# Side-chain changes in a minibinder against a bacterial L,D-transpeptidase family protein

Target, a bacterial murein L,D-transpeptidase catalytic domain family protein: MSPCLADDRLDRLAAAAPALDREVLSLALQARACAARTRDVGRRLAVIDYSRPSTEVRLWVFDVPRARLLHAEHVAHGRGSGGNRPTVFSDVEGSYQSSLGLFAMAETYTGQNGYSLRMDGLEPGVNGRARERLIVMHGADYVDPAQARRQGRLGRSWGCPAVRTAVARAVIDDLKDGQLLFAYADDPAWRRDSSLLRCPAR

Starting minibinder, 82 residues: QRNRRLTREERRRLLRALRKLRRKLKRKGRLTKENDRIFRKLFRELRSGTITPRQFHKVLQANQEAFQNLPDDDFPDEIFAG

Folding the sequences together gives this model.
């Protein structure tokens, strides 16, 4: 990918989602490009910016080739990651923490929490235990922006990225079957050490 | 700390949260016999005051899919303190 084409795509996607930090979007596109060297990455990309408080929109889903924003939503983080602003992340079983990094969104199923989308972490040591930890995208009534404004934070999961019940099916259907999700926070160790944020060209 | 006894207020809040979740699962037709057995175990242990925060978390983690939607507002953060 030439620098000119990457900048044009970044400019168009950023214009479609002006609330998404341009640096976060740039890192998500870079991680997607790095992953594309070894896998089919699909057309759609979800970006979560956990550096934003839970009371704000911080999940965006794009059609990347068309540079179109498909969804802009609130998303819950794990209660072990913090209150309104999550600051601690891991893939440790039992931590109640969200994980950072790049995921491949996998198959759907209907469980006790309704229609859900399984997630496979692509960064061992960062998010690689997502499947065994049962981390899935799902809808939840505690994802309620009006209640979040009143109480000062969104309801929290045990690590799953949960969205409003009303939009869950549409978001899941856009991400299922191999589309990527990138979860960002300002974690210097992860940003320094991740191979998907800093792969060699070609 | 997680090994301490739960206070009466903490137990009351946890019982309230568990009852809310059980009713929701039942209403949606998602309360299995196995999960209901686990709810009943937790009700007994909370009422008797014998379960510690550490033991409570172990039960929840072993049954994560059933319990991950416990009402966050009724769930006292103090039981996560070490």
């Amino acid at each position: 990918m030439s620098p000119c084409l990457a900048d044009d795509r970044l400019d168009r996607l950023a214009a479609a989602a002006p609330a998404l930090d341009r640096e976060v979007l740039s890192l998500a596109l870079q991680a997607r490009a790095c992953a594309a060297r070894t896998r089919d990455v699909g057309r759609r990309l979800a970006v979560i910016d956990y550096s934003r408080p839970s009371t704000e929109v911080r999940l965006w889903v794009f059609d990347v080739p068309r540079a179109r924003l498909l969804h802009a939503e609130h998303v819950a983080h794990g209660r072990g990651s913090g209150g309104n602003r999550p600051t601690v992340f891991s893939d440790v079983e039992g931590s109640y923490q969200s994980s950072l990094g790049l995921f491949a969104m996998a198959e759907t199923y209907t469980g006790q929490n309704g229609y859900s989308l399984r997630m496979d972490g692509l960064e061992p040591g960062v998010n690689g235990r997502a499947r065994e930890r049962l981390i899935v995208m799902h809808g939840a009534d505690y994802v309620d922006p009006a209640q979040a404004r009143r109480q000062g934070r969104l309801g929290r999961s045990w690590g799953c990225p949960a969205v409003r019940t009303a939009v869950a099916r549409a978001v899941i259907d856009d991400l299922k079957d191999g589309q990527l999700l990138f979860a960002y926070a300002d974690d210097p160790a992860w940003r320094r050490d991740s191979s998907l944020l800093r792969c060699p060209a070609r | 700390q997680r090994n301490r006894r739960l206070t009466r207020e903490e137990r009351r809040r946890l019982l309230r949260a568990l009852r809310k979740l059980r009713r929701k699962l039942k209403r949606k037709g998602r309360l299995t016999k196995e999960n209901d057995r686990i709810f009943r175990k937790l009700f007994r242990e909370l009422r008797s005051g014998t379960i510690t925060p550490r033991q409570f978390h172990k039960v929840l983690q072993a049954n994560q899919e059933a319990f991950q939607n416990l009402p966050d507002d009724d769930f006292p953060d103090e039981i996560f303190a070490g």

The site consists mostly of target loops, with aromatic residues (Y96, Y109, Y142, W158), polar residues (Q112, N113, D141) and arginines (R79, R153, R156). The binder's third helix meets Y96, Y109 and W158, while its acidic C-terminal loop faces the arginines.

All structures and binding outcomes here are computed, and none has been tested experimentally. Each variant is built on and compared with the current lead, the best design so far; changes always refer to binder residues.

## 1. F67V and D73E

The prediction for F67V with D73E is a setback. Binder F67 rests against target W158, whereas D73 only grazes target Q147 and Q151. The variant has no reliable pose. Valine may be too small to replace the ring, although the two changes cannot be separated.

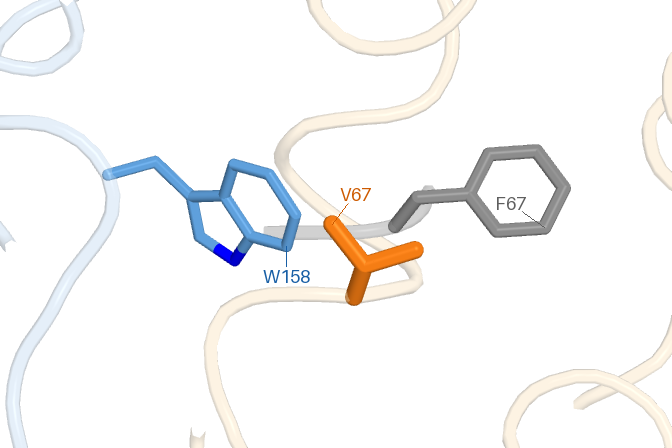
F67V near target W158, with the old side chain gray, the new one orange and target residues blue. The close-ups each come from a single predicted structure, whose polar contacts are dashed; only those that persist from model to model count as bonds in the text.

## 2. H57L and D72E

If tested, H57L with D72E is expected to fall behind the current lead. Binder H57 packs against and hydrogen-bonds to target Y96, and D72 forms salt bridges with target R79, R153 and R156. Leucine cannot supply that hydrogen bond, and glutamate extends the charge farther out. Either could explain why the pose becomes uncertain.

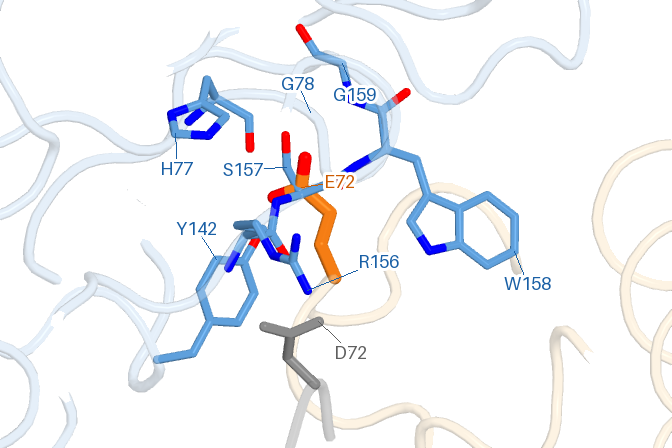
D72E, overlaid on the earlier design's pose, near target Y142, R156 and W158.

## 3. L60A, E65L and A66R

The set L60A, E65L and A66R is predicted to underperform the current lead. Binder L60 lies against target W158, E65 hydrogen-bonds to target Y109, and A66 brushes target Q112. No dependable pose emerges, perhaps because the set shrinks a hydrophobic contact, removes a hydrogen-bond acceptor and adds bulk at once.

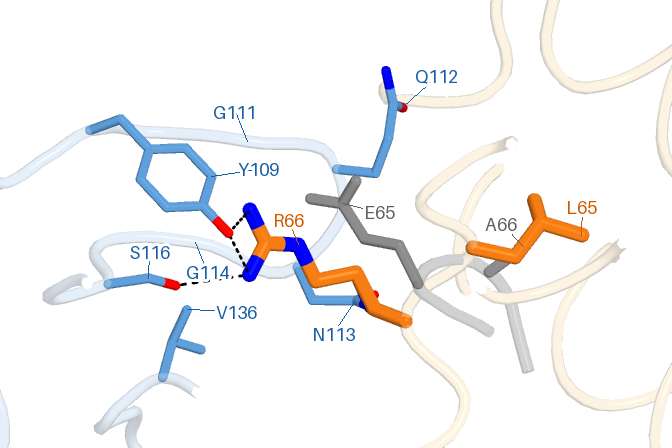
A66R and E65L near target Y109, Q112 and N113.

## 4. Q61T and L70V

For Q61T with L70V, the computed verdict is strongly favorable, and this variant becomes the current lead. Binder T61 keeps the glutamine's packing against target G94 and Y96 but loses its hydrogen bond to Y96. V70 lightly touches target Y142, where leucine had no steady partner.

Elsewhere, binder F75 trades target R79 for W158, F80 also reaches W158, and K58 pairs with target E93. Binder K24 loses its salt bridge to target D141, and Q68 leaves W158. The smaller side chains may let more aromatic surface settle around the tryptophan, but neither change can be credited alone.

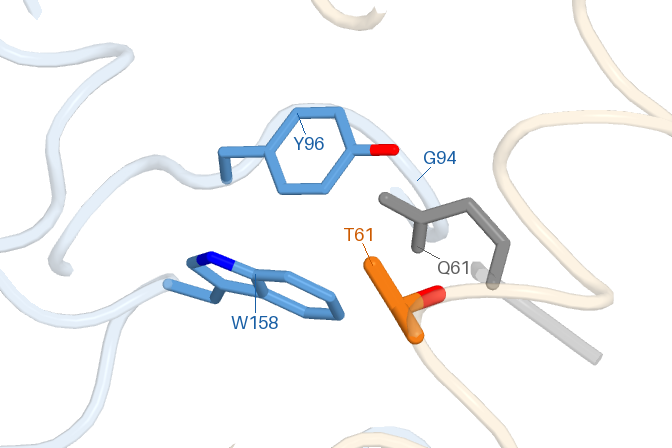
Q61T near target G94, Y96 and W158.

## 5. L60M and F75N

L60M with F75N amounts to a large predicted setback. Both original residues pack against target W158. Methionine is more flexible than leucine, and asparagine puts a small polar group in place of a ring. A poorer fit around the tryptophan could explain the lack of a reliable pose.

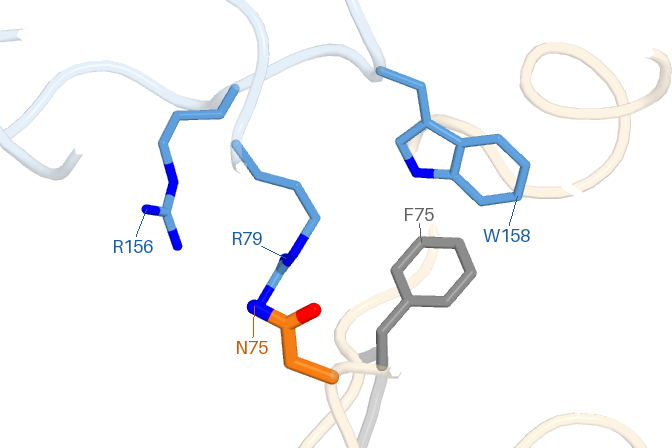
F75N, overlaid on the earlier design's pose, near target R79, R156 and W158.

## 6. L60A and A62F

L60A with A62F is expected to finish far behind the current lead. Alanine shortens the side chain facing target W158, while phenylalanine adds a ring where binder A62 just reaches target L134. The pose is unresolved, so a gap and crowding both remain possible causes.

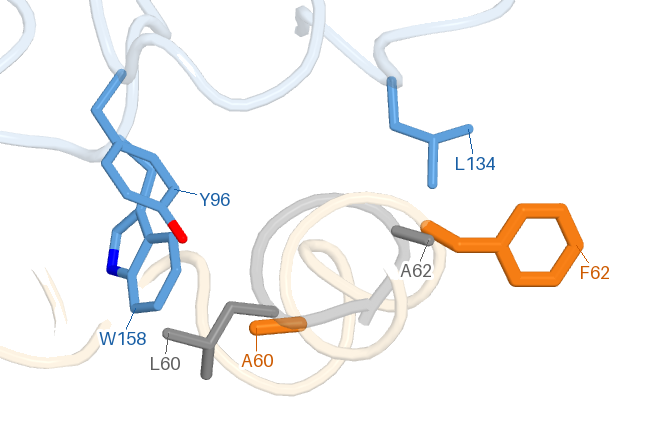
L60A and A62F near target Y96, L134 and W158.

## 7. L60R and A62Y

In the models, L60R with A62Y underperforms the current lead by a wide margin. The same positions now bring a charge to the hydrophobic contact with target W158 and another large ring toward target L134. Either may fit poorly, and the binder cannot be placed with confidence.

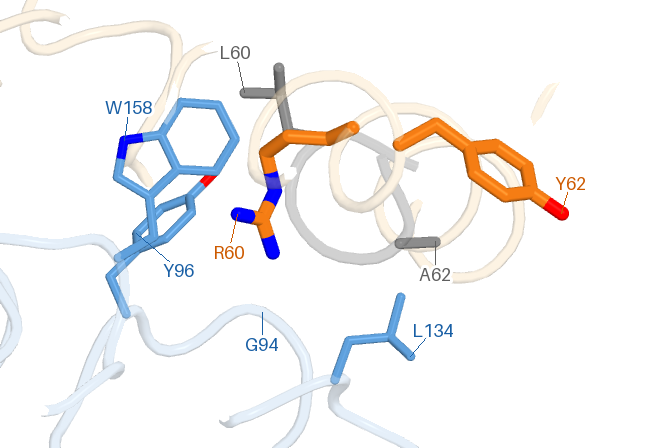
L60R and A62Y near target Y96, L134 and W158.

## 8. E34W and D77E

The predicted verdict on E34W with D77E is favorable, and both changes are carried forward. On the binder's second helix, W34 packs against target Q112, which glutamate only skimmed, although binder E65 loses its own packing there. In the loop, D77 had only a marginal contact with target R79 in the current lead, whereas E77 forms a salt bridge. The broader ring and the longer acid may both help.

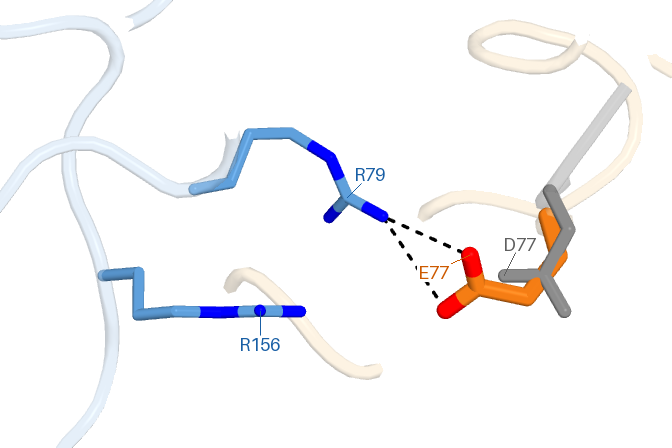
D77E near target R79 and R156.

## 9. K58R, A66S and Q68H

Together, K58R, A66S and Q68H are a predicted improvement and become part of the current lead. Binder A66 only brushed target N113, whereas S66 hydrogen-bonds to target Q112 through both side chain and backbone. H68 retains packing against target N113 and H138 but loses glutamine's hydrogen bond to N113. R58 gives up the lysine's contact with target E93.

Binder R30 also gains a salt bridge to target D141, and E65 engages target G111 and the Q112 backbone, while T61 leaves target G94. The richer polar network plausibly outweighs the losses, though no change is isolated.

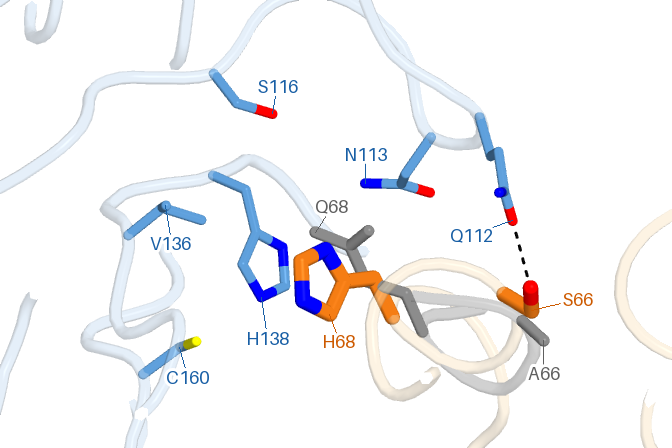
Q68H and A66S near target Q112, N113 and H138.

## 10. R37D, R58Q and E65K

If tested, R37D, R58Q and E65K are expected to trail the current lead by far. Binder R37 and R58 have no steady partners, but E65 hydrogen-bonds to target Y109 and the Q112 backbone. Lysine cannot accept hydrogen bonds as glutamate does, making E65K the likeliest reason that no reliable pose appears.

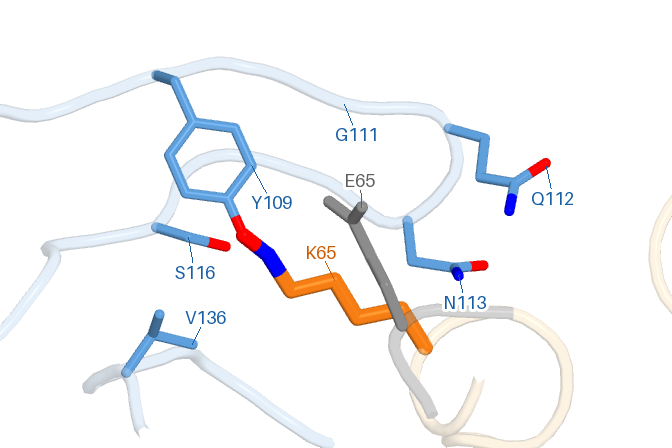
E65K near target Y109, G111 and Q112.

## 11. A62L and D74L

A62L with D74L is predicted to perform much worse than the current lead. Binder A62 only grazes target L134, and D74 has no lasting partner, so the old contacts do not explain why the pose becomes uncertain. Crowding at position 62 would be consistent with variants 6 and 7.

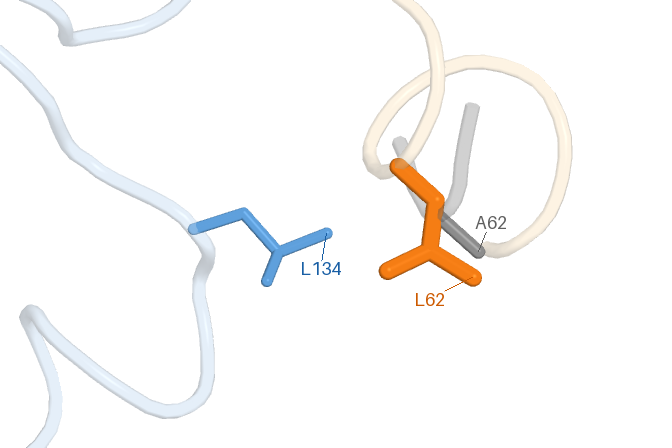
A62L, overlaid on the earlier design's pose, near target L134.

## 12. L60Y, F75Y and F80K

For L60Y, F75Y and F80K, the computed verdict is strongly unfavorable. All the original residues contact target W158, and binder F80 also lies against target R79 and Y96. The tyrosines add bulk and polarity, while lysine brings positive charge toward an arginine. The pose is unreliable, possibly because this cluster is disrupted.

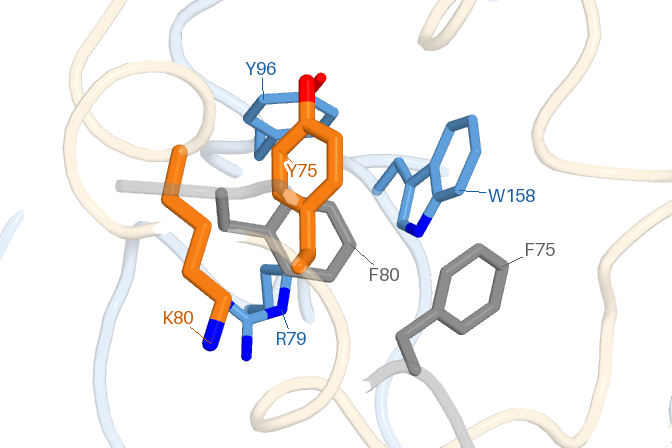
F80K and F75Y, overlaid on the earlier design's pose, near target R79, Y96 and W158.

## 13. Q1N and N69G

Q1N with N69G is a large setback in the prediction. Binder Q1 has no steady contact, whereas N69 now hydrogen-bonds to the side chain and backbone of target D141. Glycine removes the amide and may loosen the loop, a plausible reason why no dependable pose is found.

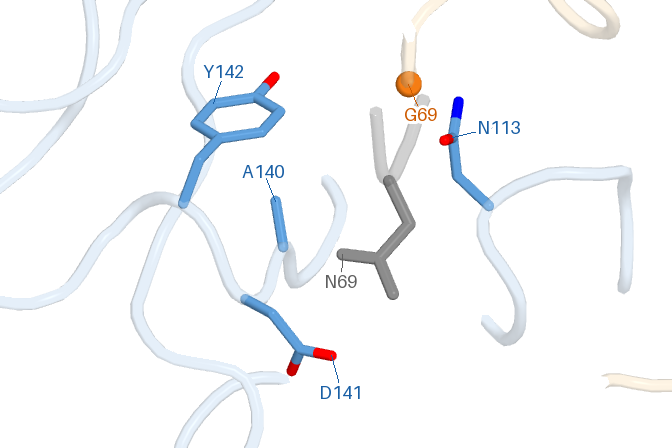
N69G near target N113, D141 and Y142.

## 14. W34E and N69G

W34E with N69G is expected to come out behind the current lead. Binder E34 still packs against target Q112, but G69 loses target D141 and only brushes N113 and Y142. Binder T61 regains target G94, yet the R30 salt bridge to D141, the E65 bond to target Y109 and the S66 backbone bond to Q112 disappear. N69 may therefore steady the surrounding network. The contacts do not explain why the penalty is milder than in variant 13.

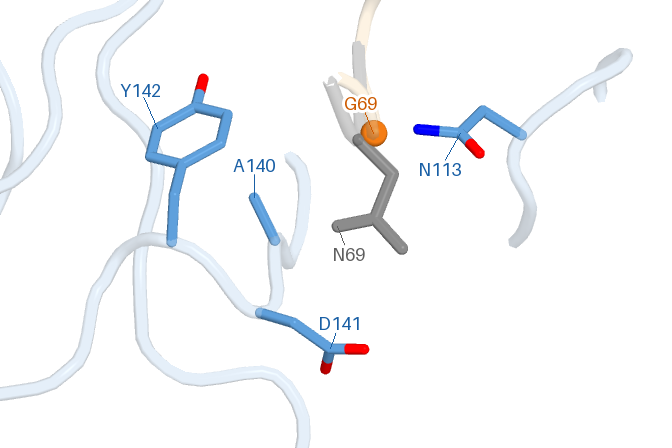
N69G near target N113, A140, D141 and Y142.

## 15. R30H, S66D and V70Y

The set R30H, S66D and V70Y is predicted to fall well short of the current lead. Histidine is a poor substitute for arginine in the salt bridge to target D141. Aspartate replaces the hydroxyl bonded to target Q112, and tyrosine adds bulk where valine just reaches target Y142. Any of these could underlie the uncertain pose.

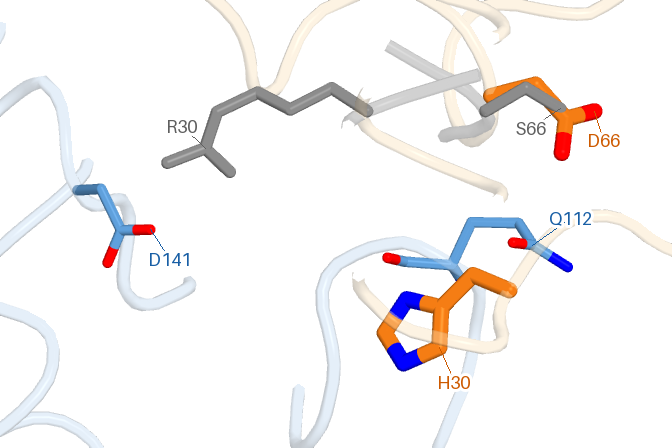
S66D and R30H near target Q112 and D141.

## The best design and what the predictions favor

Variant 9 is the best overall, with a confidently modeled interface and much better predicted binding than the start. It carries E34W, K58R, Q61T, A66S, Q68H, L70V and D77E.

Final sequence: QRNRRLTREERRRLLRALRKLRRKLKRKGRLTKWNDRIFRKLFRELRSGTITPRQFHRVLTANQESFHNVPDDDFPEEIFAG

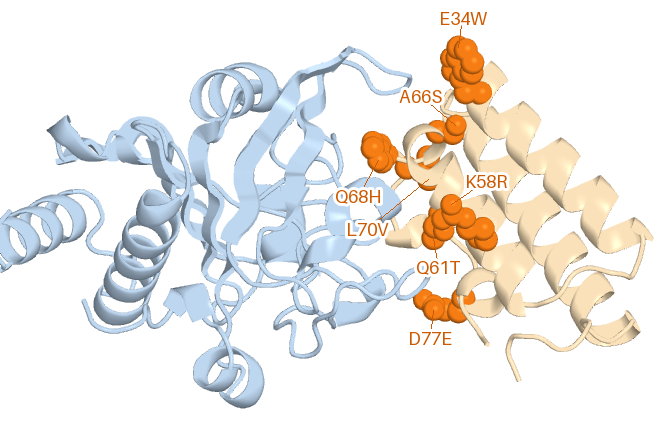
The final complex, with the target pale blue, the binder pale orange and side chains that differ from the start as orange spheres.

The predictions favor hydrophobic packing around target W158, supplied by binder L60, F67, F75 and F80, with Q64 alongside. Target Y96 is met by the binder's hydrogen-bonding H57 and compact T61.

At the polar loops, the models favor an acceptor at binder position 65 for target Y109, a small hydroxyl at 66 and a broad ring at 34 for target Q112, and histidine at 68 against target N113 and H138. Target D141 pairs with the binder's N69 amide and R30 charge. Acids at binder positions 72, 73 and 77 complement target R79, R153 and R156.

The predictions disfavor replacing binder L60 or the phenylalanines at the interface, enlarging A62, removing the E65 carboxylate and putting glycine at 69. Because every variant combines changes, these preferences are inferences, best supported where a pattern recurs, as at positions 60, 62 and 69.